Refining a nanobody against an Odoribacteraceae polysaccharide deacetylase

The target was a polysaccharide deacetylase from Odoribacteraceae, possibly one domain of a larger protein. The site spanned helices, loops and a short stretch of strand, with a mix of charged, polar and hydrophobic residues.

Target sequence: MITKLKCVYRKITQKSRLEEYRQILTAAIGQGYRVMTLREWVELGFPRDKIFLLRHDVDIDARGAGRMYEIEKELHVRATYYFRHITMRPALMKRMLSDGFEVGLHYETLATFIRESRLETKEQLSEDIYTICRTRLTREIACFREEIGEMQSICSHGSKWNRKLDVSNCLLADEKFREENGILFETYDPELLDNISTYISDSSLNHNHAWRYGKSPLQAIENGDAVILLLTHPGHWNYDFCSNIRKLWLSFVDPN

Starting nanobody: QLQLVESGGGLVQPGGSLRLSCEASGFTLGKYMMAWYRQAPGKQRELVAFINPLGGKNYADSVKGRFTISRDNAKNTVYLQMNSLRPEDTAIYYCAKLNLEFPDEEDDYWGKGTPVTVSS

The predicted pose of the binder on its target:
Amino acid sequence: MITKLKCVYRKITQKSRLEEYRQILTAAIGQGYRVMTLREWVELGFPRDKIFLLRHDVDIDARGAGRMYEIEKELHVRATYYFRHITMRPALMKRMLSDGFEVGLHYETLATFIRESRLETKEQLSEDIYTICRTRLTREIACFREEIGEMQSICSHGSKWNRKLDVSNCLLADEKFREENGILFETYDPELLDNISTYISDSSLNHNHAWRYGKSPLQAIENGDAVILLLTHPGHWNYDFCSNIRKLWLSFVDPN
Amino acid sequence: QLQLVESGGGLVQPGGSLRLSCEASGFTLGKYMMAWYRQAPGKQRELVAFINPLGGKNYADSVKGRFTISRDNAKNTVYLQMNSLRPEDTAIYYCAKLNLEFPDEEDDYWGKGTPVTVSS
């Protein structure tokens, strides 16, 4: 068991992995992969001929997102970025949109309601609560569109509050809700998942030194997998002394 | 309270077959991505197969064509049919509920595992 002091020290001294990210992208391009946004892939009808989908969940590190975006621009590829309310950076997000990147809301609406209302059991979640939360999410989408720009997709941010009651924010974004709000997809929609050949996530890299689902991006690329989704969390790649301190502070003050 | 209970493991000769079962309680299995993993002695746990809520299936390259993942929502159970077993399939097999929305592997829920031994 790692003590809190050992855990803090490791996070502060972690080295940058951004060049490793660049190498992964370079490998995909060199193997003939078409790197595209999730929106583009959906609008084309889920093409399957060597597709590389880059998805970034910006949970804590918006500066890291900016650095990954610069790498992607240098390599002439586009990616999909989802920002939480606490990680939004309007100027960066507007630049991403103007460069043809996809940007959306990393929503946590039901989790926030559970925390604020101090709900303790799943049975306390009534249809009235889901209606309230859907109204809040509609407002969040409208605010995003007013301040940032177009948005046709959203991505649930699961937190300890969702885990506590074993309930997903995705319950808010059913087909009716998406149609009413001009949302083309939610990232966890079964139709999207069904069309991904290889789902890769960096979420365990810092803790377990392993890719969460057991296959690395380089392995998937070498195998020639038809549709690769690489999910990153920019904070797992962007390290320097100041960034490491900032991320620890943001993690401490994050209410979700 | 969430539980995943694996069964159906055992000793089998090369070329044989086994069917693993994983019964879930405390949640509706069909609403989540469910997976089978395995861990051989001295190796890291590896993904074997997963099934998504719409029934889409994925397999590790080492088991394609030999293993089949399936689900019975009425019994809240996921299965792994393992055919043409090889000694290298020897491992403890784990059922998992994958919580894709959570950023950490610790948020996935794992069963206790069922051992499979393939030897002549």

Every gain, loss and tie described here was a computational estimate, as was every structure; nothing was measured. A script made each variant from the best design so far, called the parent. Numbering runs sequentially along each chain rather than by an antibody scheme, and every residue numbered above 120 belongs to the target.

The first variant changed Asn99 to Tyr in the binder's CDR3 loop, where the asparagine's backbone had hydrogen-bonded to target Arg212. It ranked better and became the parent. Tyrosine kept that bond while packing against and hydrogen-bonding to target Asp166, so its longer reach probably helped.

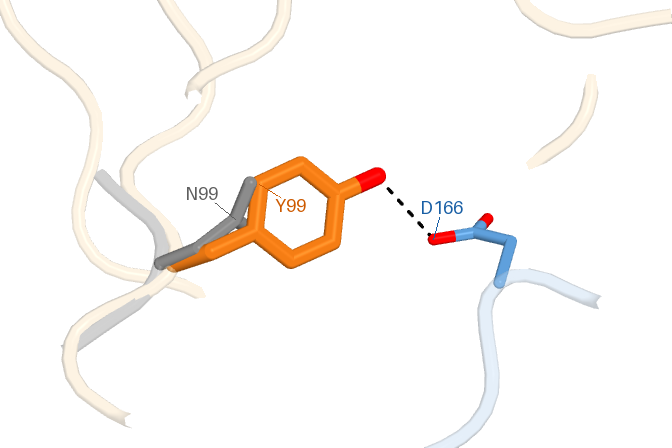
Asn99 to Tyr beside target Asp166, with the old side chain gray, the new one orange and the target blue. In every panel, a dashed line is a polar contact in that particular model; the discussion ignores those that don't recur across predictions.

In CDR2, one variant combined Asn52 to Met, Pro53 to Val and Asn58 to Gln. On the target, Asn52 had contacted Leu193 and Asp194, Pro53 had rested on Pro190 and Leu193, and Asn58 had bonded to the Ser197 backbone. Predicted affinity rose sharply, and all three were kept. Met52 lay against Leu193, Val53 stayed on Pro190, and Gln58 met Thr198 and hydrogen-bonded to the backbones of Tyr199 and Tyr213. Binder Phe50 and Leu54 also gained contacts. A hydrophobic partner for Leu193 and a longer amide plausibly helped, though no substitution could be credited alone.

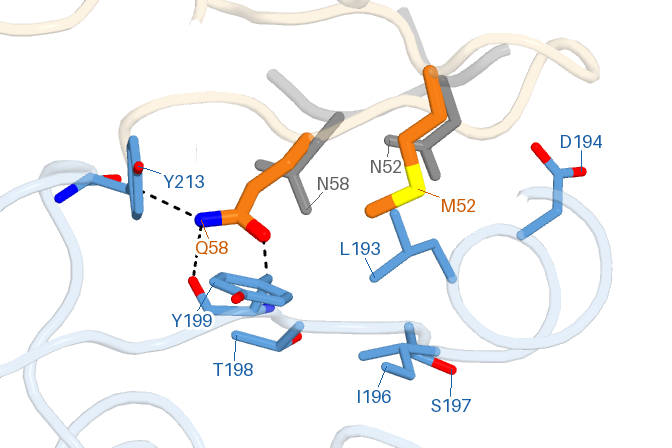
Asn52 to Met and Asn58 to Gln near target Leu193, Ser197, Tyr199 and Tyr213.

Leu98 to Gly removed a CDR3 side chain that only grazed target Tyr213. The variant ranked far worse. Gly98 could not be placed reliably, and so small a contact hardly explained the drop; leucine may have supported the loop's shape.

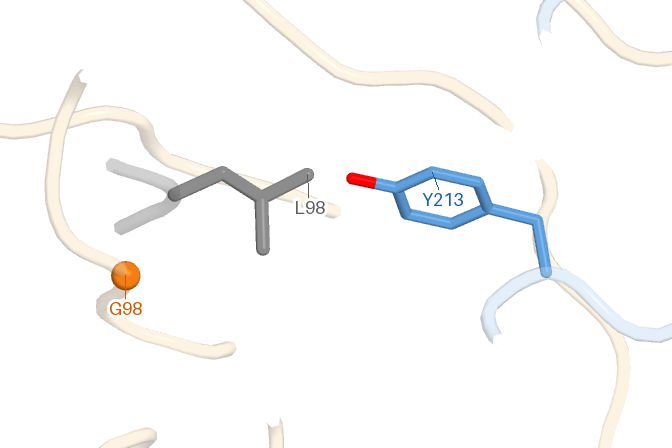
Leu98 to Gly beside target Tyr213.

Leu100 to Trp enlarged a CDR3 residue nestled among target Tyr188, Leu193, Tyr199 and Tyr213. It came out behind in the prediction. Tryptophan retained the first three and made a backbone hydrogen bond to Tyr188 but lost Tyr213, suggesting that leucine fitted this hydrophobic pocket better.

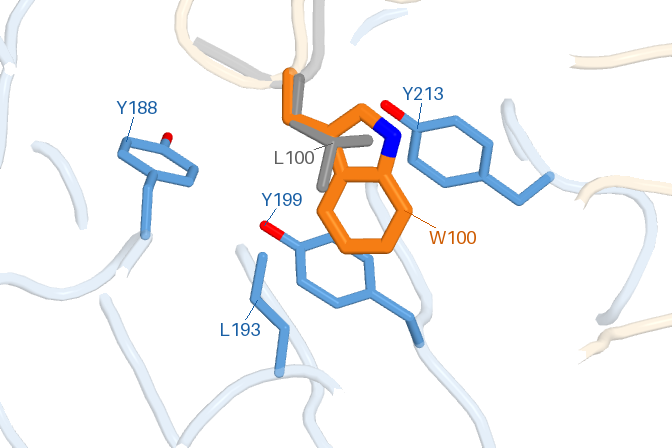
Leu100 to Trp among target Tyr188, Leu193, Tyr199 and Tyr213.

Next came Met52 to Trp, Leu54 to Phe, Gly55 to Tyr and Phe102 to Trp together. The three CDR2 residues had covered target Pro190, Glu191, Leu193 and Asp194, while Phe102 in CDR3 lay against Gly158, Asn162 and Arg163. Predicted affinity fell steeply. Trp52 added contacts, but Trp102 lost Asn162, and binder Gly56 lost its backbone bond to Asp194. So much added bulk may have disturbed the fit.

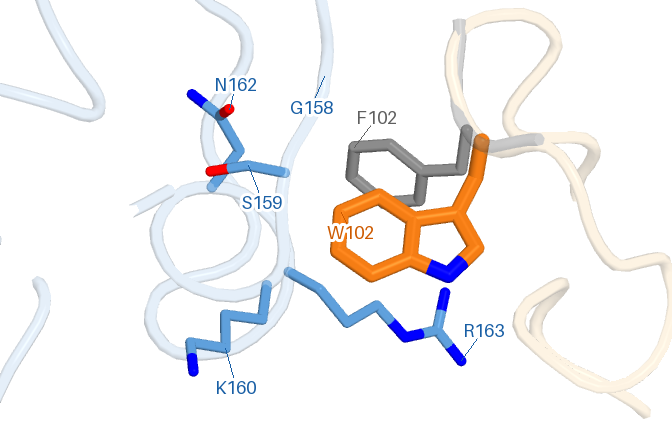
Phe102 to Trp near target Gly158, Asn162 and Arg163.

Glu101 to Ile replaced a CDR3 residue that hydrogen-bonded to target Ser156 and Ser168, paired backbones with Gly158 and touched Tyr188. This ranked far worse. Only the Tyr188 contact survived. Isoleucine's side chain cannot accept hydrogen bonds from serines, and losing that polar network was the likely cost.

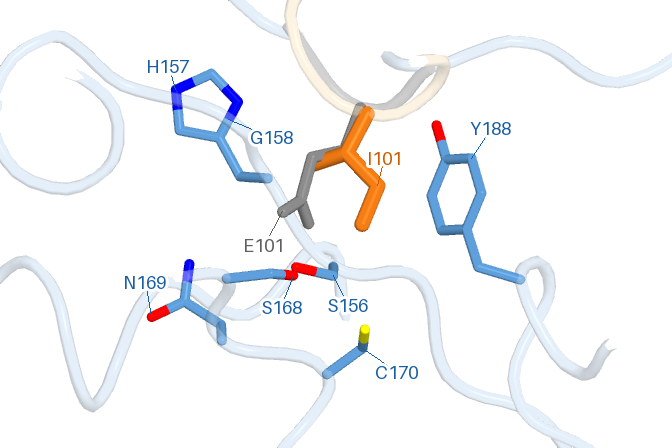
Glu101 to Ile among target Ser156, Gly158, Ser168 and Tyr188.

Another variant joined Val53 to Ala, Phe102 to Tyr and Asp108 to Gly. Val53 had touched target Pro190, Phe102 had covered the Arg163 patch, and Asp108 in CDR3 had formed a salt bridge with Arg212. Predicted affinity was about unchanged, and the parent stayed. Ala53 and Gly108 made no lasting contacts, whereas Tyr102 added a hydrogen bond to the Arg163 backbone. Gains and losses may have cancelled, or each may have mattered little.

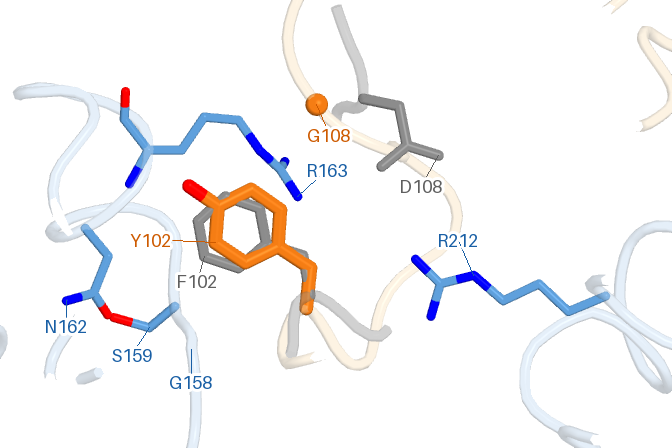
Phe102 to Tyr and Asp108 to Gly near target Asn162, Arg163 and Arg212.

Gly56 to Tyr put a ring where the CDR2 backbone had hydrogen-bonded to target Asp194. The prediction placed it far behind. Tyrosine leaned on Asp194 without that bond, and binder Phe50 and Tyr99 lost packing too. A large side chain probably kept the loop from approaching closely.

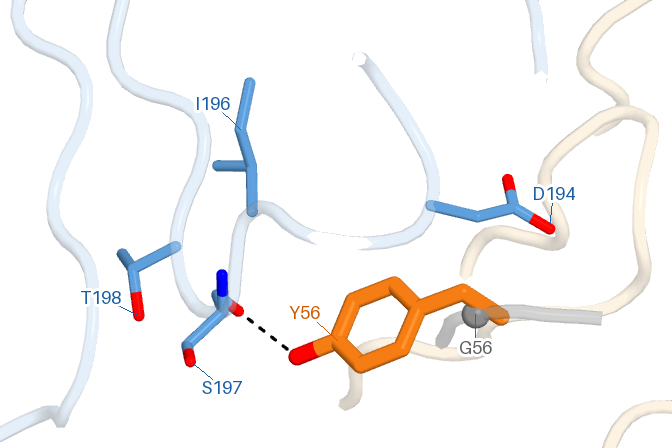
Gly56 to Tyr near target Asp194, Ile196, Ser197 and Thr198.

Asp108 to Asn neutralized the binder residue paired with target Arg212. Predicted affinity rose, making this the new parent. Asn108 had no persistent target contact, but binder Gln44 reached target Asn208, and binder Gln58 and Tyr59 engaged Lys215. Releasing the salt bridge may have let the nanobody settle more favorably.

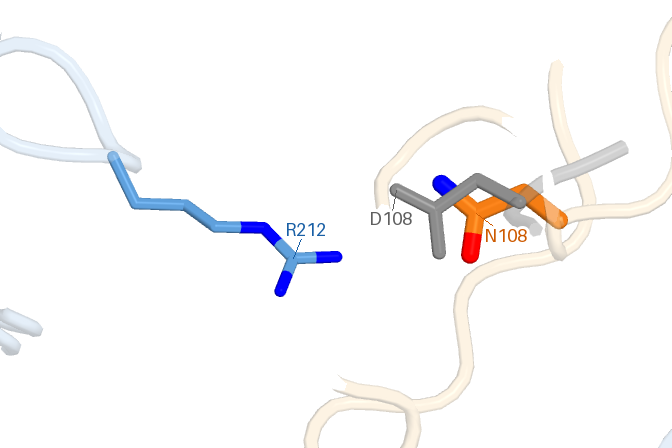
Asp108 to Asn beside target Arg212.

Asp104 to Ser altered a CDR3 residue that merely brushed target Arg212. The variant ranked level with the parent and was not kept. Ser104 gained a backbone hydrogen bond to Arg212, apparently worth little on its own.

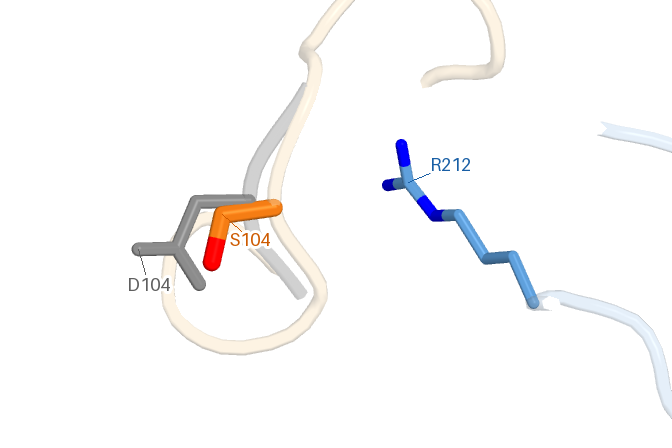
Asp104 to Ser beside target Arg212.

Leu98 to Pro revisited the binder position at the edge of target Tyr213. It ranked worse. Proline found no stable contact, although binder Tyr99 regained a backbone bond to Arg212. As with glycine, altered loop shape seemed a likelier cause than lost contact.

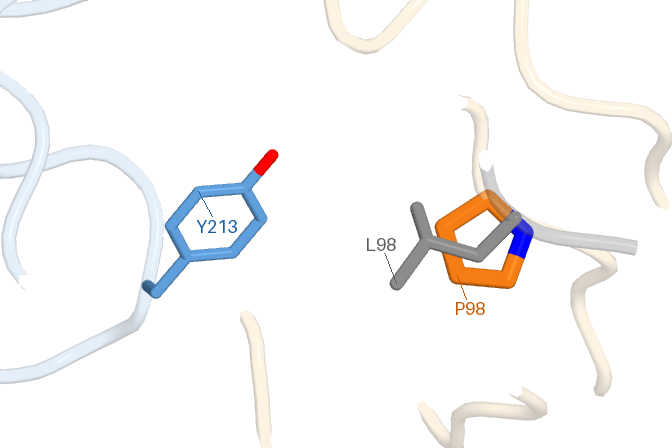
Leu98 to Pro beside target Tyr213.

Tyr99 to His exchanged the ring that touched and hydrogen-bonded to target Asp166. Predicted affinity held about steady, and tyrosine stayed. Histidine preserved the hydrogen bond, though binder Glu101 lost some contact with the target serines. Both rings reached Asp166 where asparagine had not, perhaps explaining their similar standing.

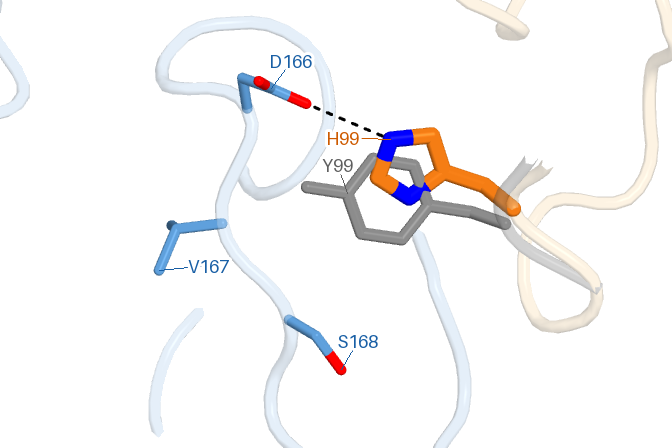
Tyr99 to His near target Asp166, Val167 and Ser168.

Gly56 to Ala, Phe102 to Leu, Asp104 to Ser and Glu105 to Asp arrived together. Gly56 had bonded to target Asp194, Phe102 had sat on Gly158, Asn162 and Arg163, and both acids had lain by Arg212. The combination came out ahead in the prediction and was carried forward. Ala56 kept the backbone bond and added packing on Asp194, while Leu102 traded Asn162 for Ser159. Arg212 gained a backbone bond from Ser104 and a salt bridge from Asp105. Nearby, binder Asp107 swapped its salt bridge with Arg163 for a backbone bond. Compact side chains may have seated both loops better, but their separate shares were unresolved.

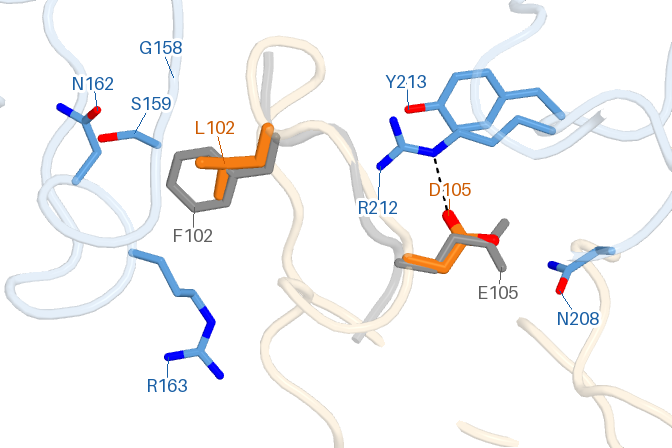
Phe102 to Leu and Glu105 to Asp near target Gly158, Ser159, Arg163 and Arg212.

Leu54 to Phe was then tried alone, at a CDR2 position resting on target Pro190, Glu191 and Asp194. Predicted affinity fell. Phenylalanine kept those neighbors and added a backbone bond to Asp194, so its contacts did not explain the decline.

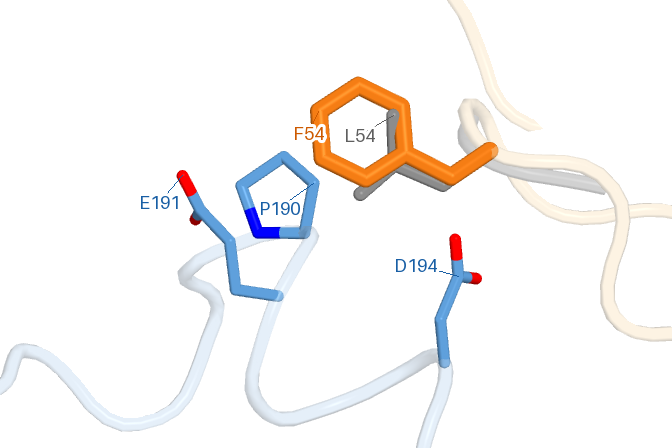
Leu54 to Phe beside target Pro190, Glu191 and Asp194.

Leu54 to Arg was combined with Leu102 to His and Ser104 to Gln. Leu54 had occupied that same helical patch, Leu102 had touched target Gly158, Ser159 and Arg163, and Ser104 had bonded to Arg212. The variant ranked worse. Arg54 kept its neighbors, but His102 lost Gly158 and Ser159, and Gln104 lost the backbone bond. A looser CDR3 was one possible cause.

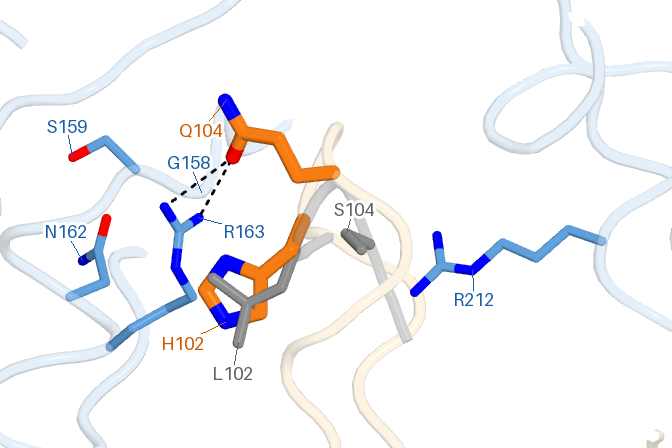
Leu102 to His and Ser104 to Gln near target Gly158, Ser159, Arg163 and Arg212.

The best design overall carried Met52, Val53, Ala56, Gln58, Tyr99, Leu102, Ser104, Asp105 and Asn108. It ranked far better than the start, with a confidently predicted interface.

Final sequence: QLQLVESGGGLVQPGGSLRLSCEASGFTLGKYMMAWYRQAPGKQRELVAFIMVLGAKQYADSVKGRFTISRDNAKNTVYLQMNSLRPEDTAIYYCAKLYLELPSDEDNYWGKGTPVTVSS

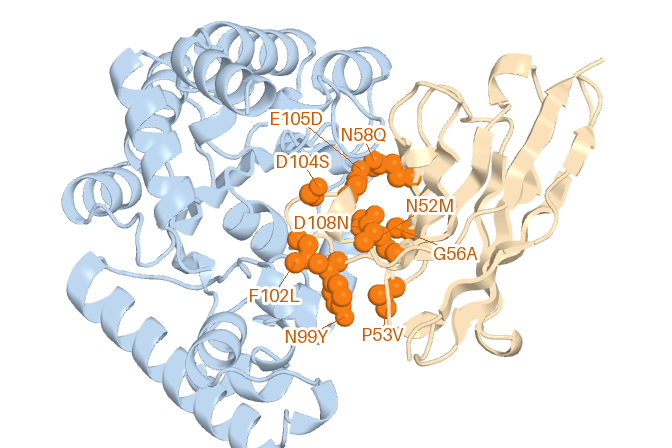
The final complex, with the target pale blue, the binder pale orange and side chains that differ from the start as orange spheres.

Against this target, the predictions favored an interface carried by CDR3 and CDR2. In CDR3, that meant leucine at 100 in the tyrosine-lined pocket, glutamate at 101 for target Ser156 and Ser168, and a hydrogen-bonding ring at 99 for Asp166. Leu98 was worth keeping despite its scant contact, and neutral asparagine outranked aspartate at 108. In CDR2, they favored leucine at 54 and a residue at 56 small enough to preserve the backbone bond to target Asp194. Hydrophobic Met52 and Leu102, the long amide of Gln58 and acidic Asp105 had support only in combinations. The changes to avoid were glycine or proline at 98, a hydrophobic replacement for Glu101, and bulky aromatics at 54, 56 or 100.